# Designing a minibinder for a Nelumbo nucifera phytocyanin domain-containing protein

The target was a phytocyanin domain-containing protein from Nelumbo nucifera.

Target sequence: MAKTQIYLFLFAVMGCILMSPSSSTFIHVVGGSFGWGIPDNTTFYQDWAKPRTFGVGDKLVFLYRTGVHDVLEVSQKDFKACTQNNVTAMHFAGPTILELTEPGDHYYYCGVGAHCEAGQKLKITVCNKLGSSGHHSHN

Starting minibinder: QEPTLKFKGKEYTSSQLKEMIDELNEEMDENEDNLAKALLDFMKKHDFSPEDFAKFIIEGRKFHKANGKPSIKIDGEERDLKFIEEDLLEAQ

Predicted structure:
């Protein structure tokens, strides 16, 4: 075994979990028991996401009643500012189920009222599958 | 003669799909403090795996869209459905 391959594997484990070729689809219930709503503190969804690993092929489940919340997929700039200048997708029917098809950073928030400003927003980082590269790139 | 979605050996009309969503909403109302439990209870009642649940919701929304008029895609199936309904109301 080459030393270079061992170091690359160790770094991948520290940053992202490598998924096997027969990887299971993991379904993440955003916010767990609380679901998708206005949190008591603005770090709630980031704290939920922090111990988790998200891979291409996984799904997110946003549990909420239609009309009370929604799910907007947005740019990093809009996420930080809770603005809607460049919304890439809008989902108004609860529950919202999204498949993670592209690696990298993804940003979501509720566009109802001031819910984003109150902390109803989520950033995740999606990892590639083991041996996957450049598959179905979307930018 | 009414169109149906076939899923796991059962057939669902559009109104039966709405009843399934209403049932999930009732589970969430009964489990306000644990929405993940509401989802799991709904899945157990219908013998859905996590994959079955996800496909059921996704395919149900595609089925509902297919029973309406095609529209310009902006991204988001729910947006398309609302747009179509608004056009029908204005047509009177």

Every structure and outcome below was computed, and none was measured in the laboratory.

## The binder's helices and the contacts around target S33

The first variant, A91P, left predicted affinity essentially unchanged. Binder A91, in a loop near the C-terminus, had made no consistent contact with the target. Proline packed against target S33, and binder D87 and L89 gained backbone hydrogen bonds to the same residue. These extra contacts brought no clear benefit, so alanine was retained.

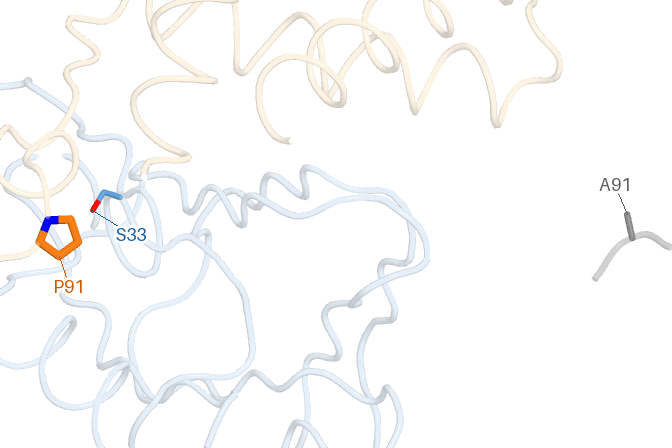
A91P near target S33, with the old binder laid onto the new pose; the old side chain is gray, the new one orange and target residues blue. Each close-up shows one of several predicted models, with close polar atoms joined by dashes; the discussion ignores those that don't recur across predictions.

R61Y, in helix 3, sharply decreased predicted affinity. Binder R61 had packed against target A93 and hydrogen-bonded to the backbone of A93 and P95, whereas the variant could not be placed on the target with confidence. Arginine carries several hydrogen-bond donors on a flexible arm, which suits exposed backbone carbonyls. A rigid ring with one hydroxyl probably could not do the same job.

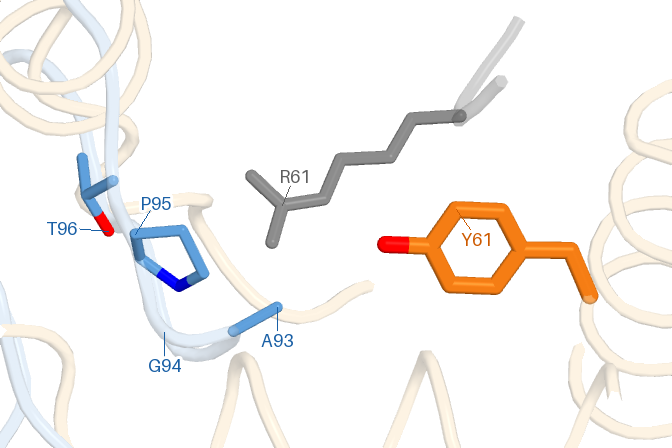
R61Y laid onto the earlier design's pose, beside target A93, G94, P95 and T96.

F53Y, in the same helix, was expected to hurt severely. Binder F53 had packed against target I97, and with tyrosine no reliable binding arrangement emerged. The mutation added only a hydroxyl, which suggests that this nonpolar site had little room for the group or no suitable partner for it.

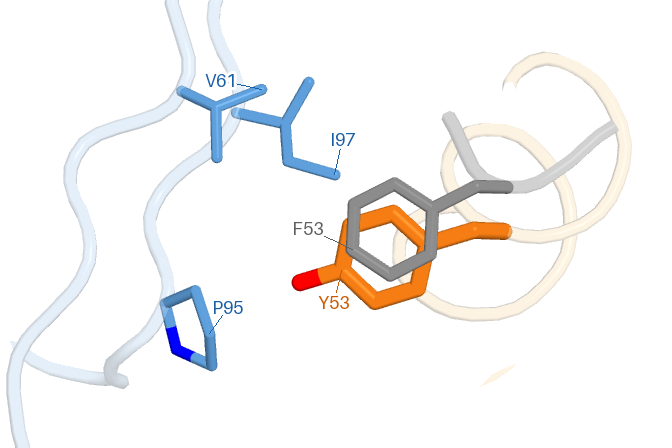
F53Y with target V61, P95 and I97.

The predicted effect of L35I, at the start of helix 2, was strongly negative. Binder L35 had formed a backbone hydrogen bond with target S33 and packed against F34, G35 and L63. The variant's placement was uncertain. Isoleucine is as large and hydrophobic as leucine but branches next to the backbone, so the likely problem was shape.

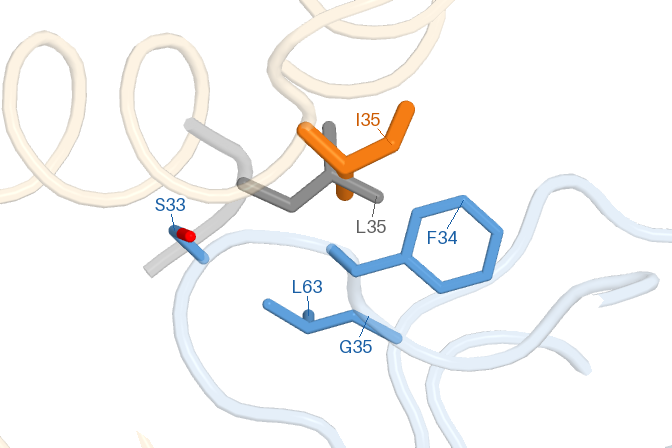
L35I with target S33, F34, G35 and L63.

One turn along the helix, L39I also caused a large decrease in predicted affinity. Binder L39 had rested against target L63, while the isoleucine version gave no dependable model of the complex. Moving the branch point may have spoiled the fit between these nonpolar side chains or disturbed the helix carrying it.

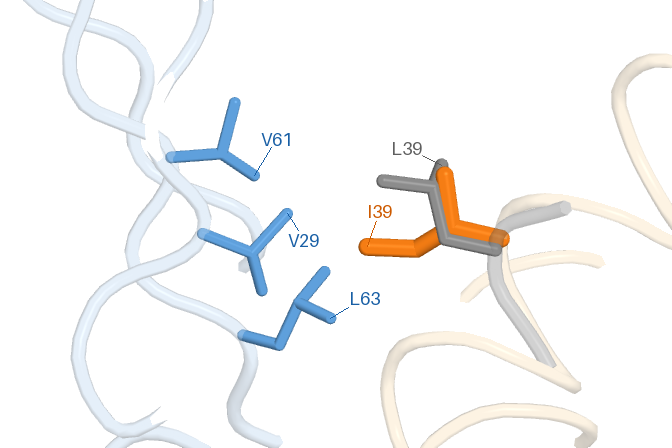
L39I laid onto the earlier design's pose, near target V29, V61 and L63.

For D33N, in the loop before helix 2, the predicted effect was heavily negative. Binder D33 had only grazed target S33, yet replacing its carboxylate with an amide left the complex poorly defined. So faint a contact did not explain the size of the loss.

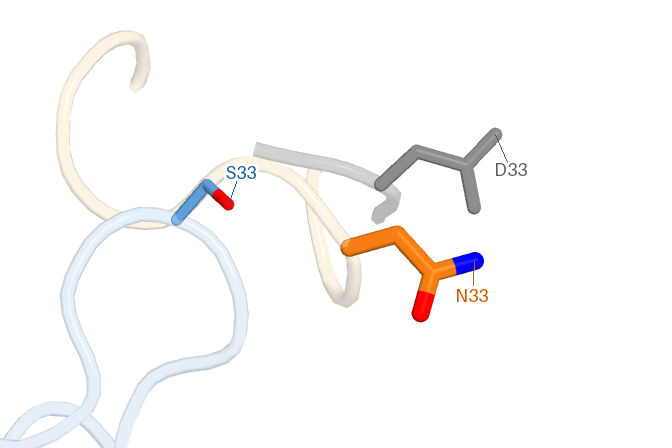
D33N laid onto the earlier design's pose, beside target S33.

N34L, at the next position, was expected to hurt badly. Binder N34 had packed against target S33, and the leucine variant found no convincing position on the target. Asparagine can form hydrogen bonds and adopt backbone angles useful in tight turns, so leucine may have been a poor match for both the loop and the neighboring serine.

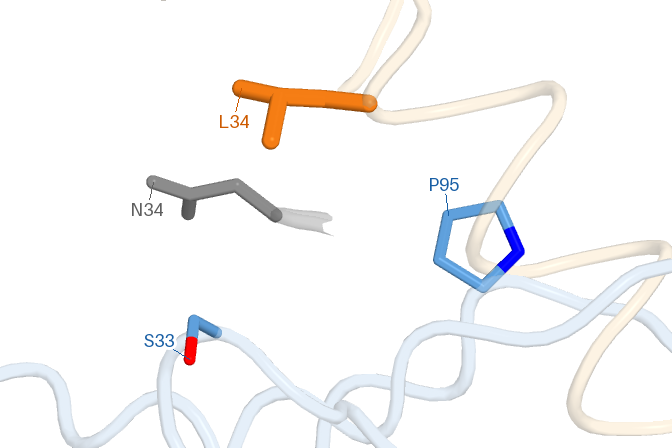
N34L laid onto the earlier design's pose, near target S33 and P95.

## Helix 3 and the target's strands

E51D increased predicted affinity. Binder E51, early in helix 3, had lightly brushed target I27, and the shorter aspartate made no lasting target contact. The gains appeared elsewhere: binder N34 hydrogen-bonded to target S33, F53 packed against target V61, and D87 packed against target G32. Shortening the side chain may have let the binder settle slightly differently, although the contacts gave no direct explanation. This variant became the baseline, the design on which further mutations were made.

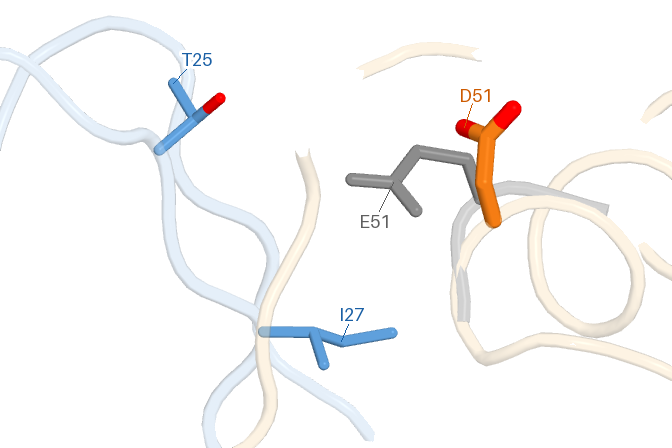
E51D beside target T25 and I27.

Adding I58E, further along helix 3, had a positive predicted effect. Binder I58 had packed against target I97, whereas glutamate formed a salt bridge with target K59. Binder I57 also gained packing against target P95. Three contacts disappeared: binder M28 with target L63, A54 with target K59, and the hydrogen bond from N34 to target S33.

Pairing opposite charges plausibly outweighed these losses, since binder F53, A54 and I57 still covered target I97. A position beside a hydrophobic patch can be better used to reach a nearby charge than to add more nonpolar surface. E51D/I58E became the baseline.

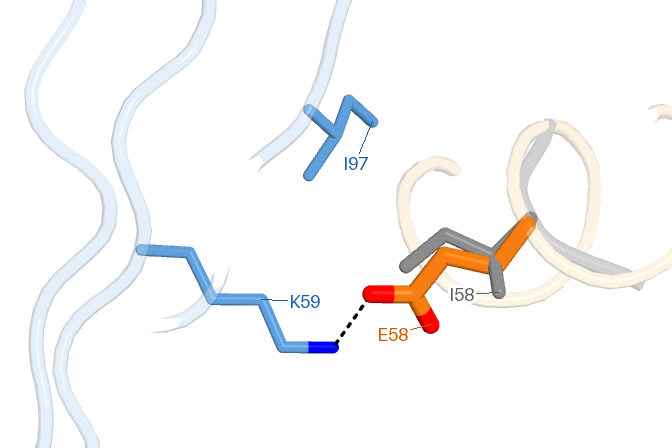
I58E with target K59 and I97.

## Strand 3, helix 4 and their surroundings

L89K, in helix 4, made no appreciable difference to predicted affinity. Binder L89 had no regular contact with the target, and lysine only skimmed target S33. Tolerance of both a hydrophobic and a charged side chain suggested a peripheral position. The baseline kept leucine.

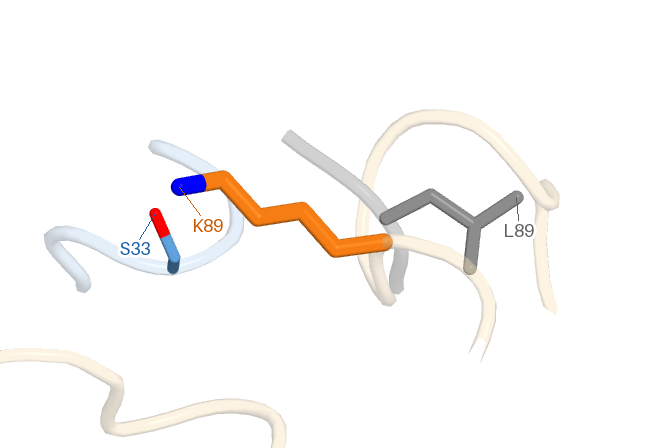
L89K near target S33.

Predicted affinity fell steeply with K82W, in strand 3. Binder K82 had packed against target S24 and F26, while its backbone hydrogen-bonded to T25 and I27, as neighboring strands do in a sheet. In the variant the binder shifted, and tryptophan lay against target G94 and P95 instead.

Binder M28, A36 and F53 found new contacts with target Y64, S33 and P95, respectively, but L35 lost target F34, and both F53 and A54 lost target I97. The bulky ring was probably hard to accommodate alongside the original strand pairing.

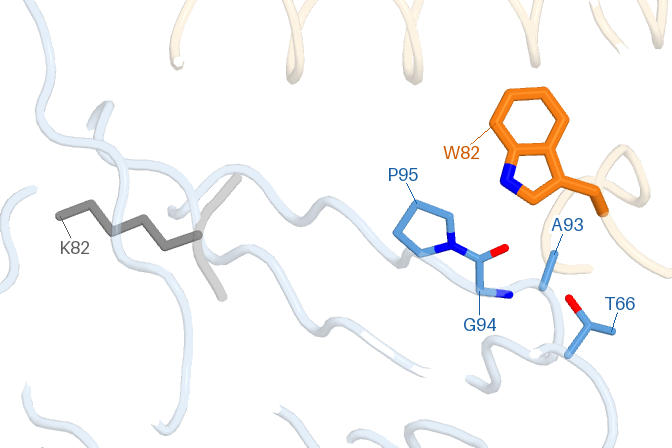
K82W with the old binder laid onto the new pose, near target T66, A93, G94 and P95.

The neighboring mutation L81Y had a roughly neutral predicted effect. Binder L81 had packed against target T25, F26 and I27. Tyrosine kept those contacts, reached D58 and K59, and hydrogen-bonded to the backbone of G57. Meanwhile, binder N34 lost its packing on target S33, D80 lost its hydrogen bond to target S24, and R79 moved away from the like-charged target K59. The site evidently had room for a ring, but gains and losses may have cancelled, and the mutation was not carried forward.

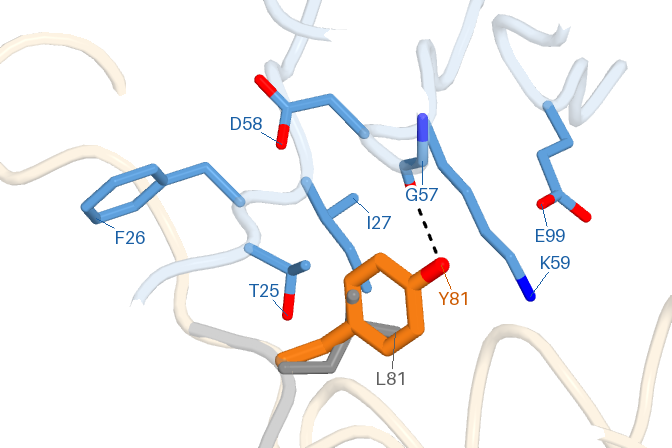
L81Y with target T25, F26, I27, G57, D58, K59 and E99.

D80A, in the loop leading into strand 3, was expected to hurt greatly. Binder D80 had packed against and hydrogen-bonded to target S24, and had paired its backbone with T25. The binder moved, leaving alanine against target F92 and separating binder L81 from target T25 and I27. Aspartate may have helped position the start of the strand. Its hydrogen bond to S24 was unlikely to be the whole explanation, because L81Y had lost that bond at little predicted cost.

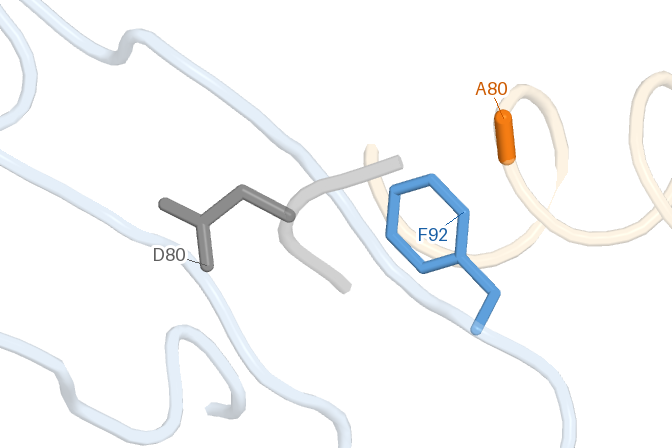
D80A with the old binder laid onto the new pose, beside target F92.

D87N, in helix 4, produced a large drop in predicted affinity. Binder D87 had formed a salt bridge with target R52, hydrogen-bonded to W48 and the backbone of V29, and packed against V29. Asparagine held none of these contacts in the shifted complex, and binder D80 lost its hydrogen bonds to target S24 and T25. The two side chains are nearly the same size, which points to the carboxylate: it can pair with arginine and accept hydrogen bonds through both oxygens.

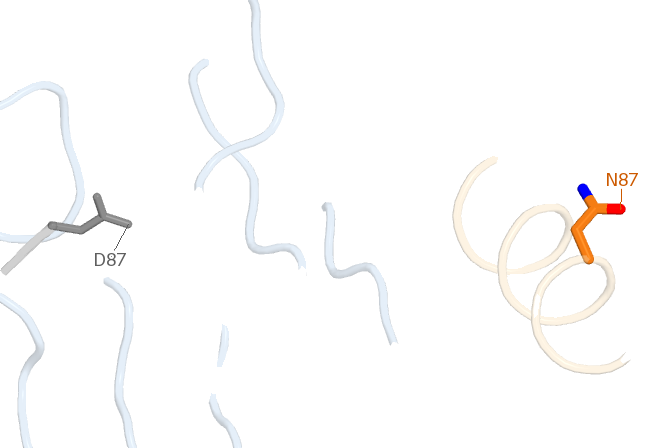
D87N with the old binder laid onto the new pose and no target residue close enough to be drawn.

## Helices 1 to 3 and the loop facing target S33

D33Y had a strongly negative predicted effect. Binder D33 had still made only marginal contact with target S33, and the tyrosine variant could not be positioned reliably. Both replacements tried here removed the negative charge, so the aspartate may have stabilized the binder's own loop. Its target contacts did not account for the result.

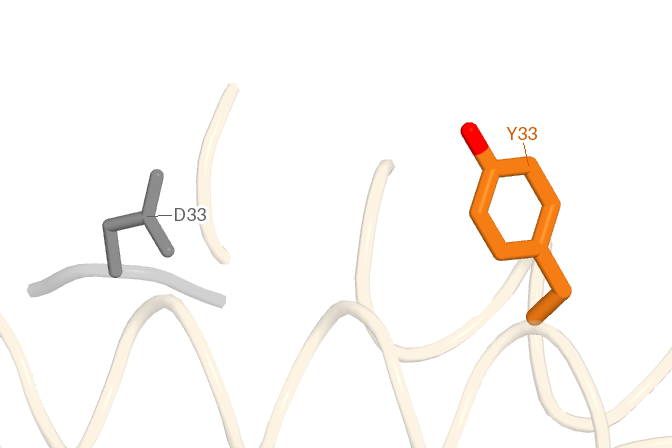
D33Y laid onto the earlier design's pose, with no target residue close enough to be drawn.

L35M decreased predicted affinity, though less drastically than L35I had. Methionine preserved binder L35's backbone hydrogen bond to target S33 and its packing against F34 and L63, and it also touched G35. Binder M28 gained contacts with target L63 and Y64, and I84 gained a backbone hydrogen bond to target I27, while N34 lost target S33 and A54 lost target I97. The contacts alone did not explain the decline. Together, the two mutations suggested that leucine's shape fitted better than either an earlier branch or a flexible, unbranched chain.

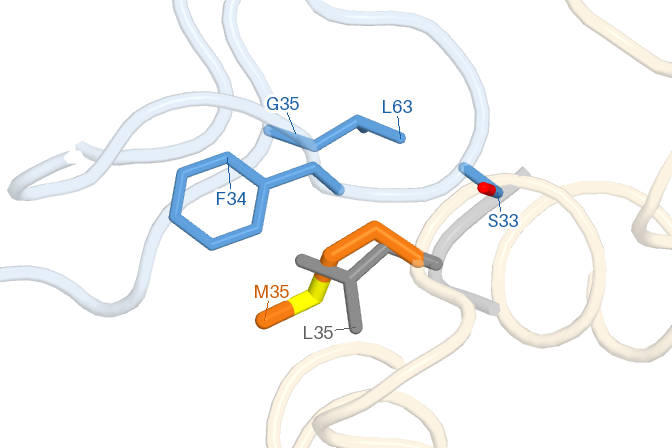
L35M with target S33, F34, G35 and L63.

D29Q, in helix 1, was expected neither to help nor to hurt. Binder D29's salt bridge with target R65 gave way to simple packing. Binder N25 left R65 and hydrogen-bonded to the backbone of target T66 and G94, and M28 regained target L63, while N34 and I57 lost target S33 and P95, respectively. The salt bridge thus appeared replaceable, perhaps because the new contacts compensated. Aspartate stayed in the baseline.

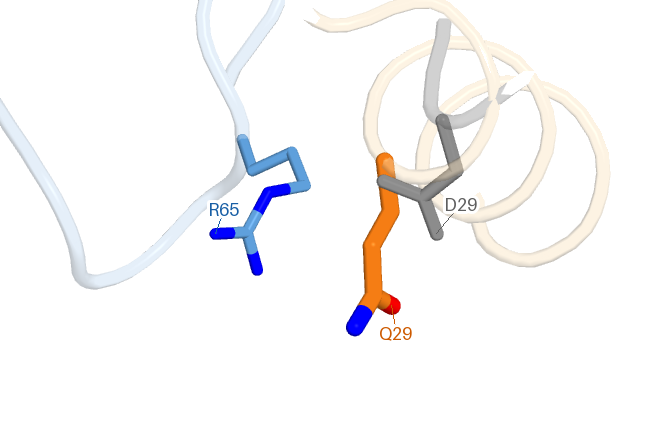
D29Q beside target R65.

F53Y, now made on the E51D/I58E baseline, again lowered predicted affinity by a wide margin. Binder F53 had packed against target V61 and I97. Tyrosine packed against P95 and I97 and hydrogen-bonded to the backbone of P95, but the binder as a whole sat differently. Results on both backgrounds were consistent with a hydroxyl being unwelcome in the original nonpolar site.

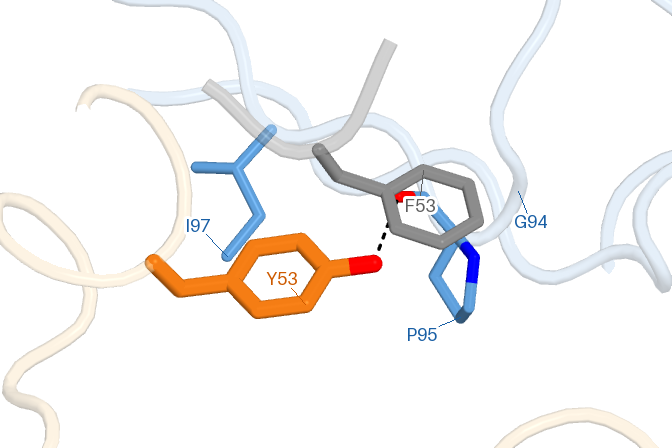
F53Y with the old binder laid onto the new pose, near target G94, P95 and I97.

The predicted effect of L39F was severely negative. Binder L39 had packed against target L63, and phenylalanine yielded no trustworthy arrangement of the two proteins. Since both a larger ring and leucine's own isomer had fared poorly, this position seemed to need a particular shape as well as hydrophobicity.

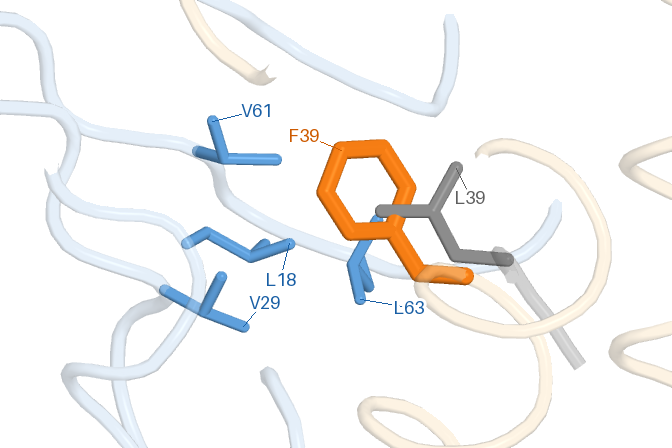
L39F laid onto the earlier design's pose, near target L18, V29, V61 and L63.

## What this target wants from a binder

The best design was E51D/I58E. Its predicted affinity was far higher than that of the starting binder, and its interface was modelled with confidence.

Final sequence: QEPTLKFKGKEYTSSQLKEMIDELNEEMDENEDNLAKALLDFMKKHDFSPDDFAKFIEEGRKFHKANGKPSIKIDGEERDLKFIEEDLLEAQ

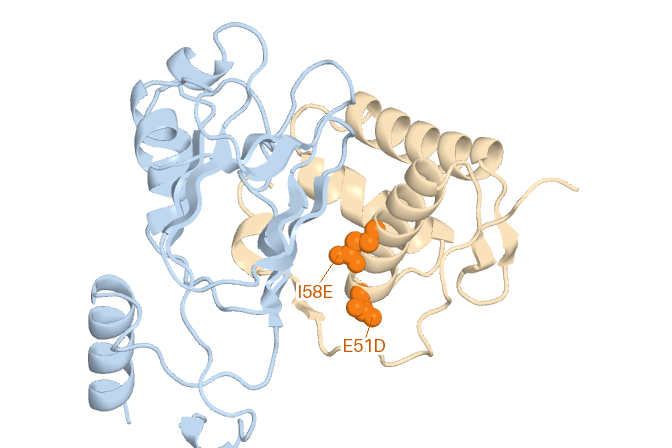
The final complex, with the target pale blue, the binder pale orange and the side chains that differ from the start as orange spheres.

The predictions favored closely fitted nonpolar side chains over target F34, V61, L63 and I97. Leucine was preferred at binder positions 35 and 39, and phenylalanine at 53, with A54 and I57 also covering target I97. Even conservative changes to branching, size or polarity at 35, 39 and 53 were expected to hurt.

They also favored backbone pairing between binder residues 80 to 82 and target T25 to I27. Aspartate at 80 and lysine at 82 supported that arrangement, whereas alanine and tryptophan, respectively, displaced the binder. Position 81 accepted either leucine or tyrosine.

Among the polar contacts, the models favored a carboxylate at binder 87 for target R52, W48 and V29, arginine at 61 for the backbone of target A93 to P95, and glutamate at 58 for target K59. Aspartate was preferred to glutamate at 51, and D33 and N34 were best left intact despite their modest contacts. Binder positions 29, 89 and 91 tolerated the substitutions tried. Overall, the predictions favored pairing a charge beside the hydrophobic patch while avoiding changes that reshaped that patch, broke the strand pairing or neutralized binder D87.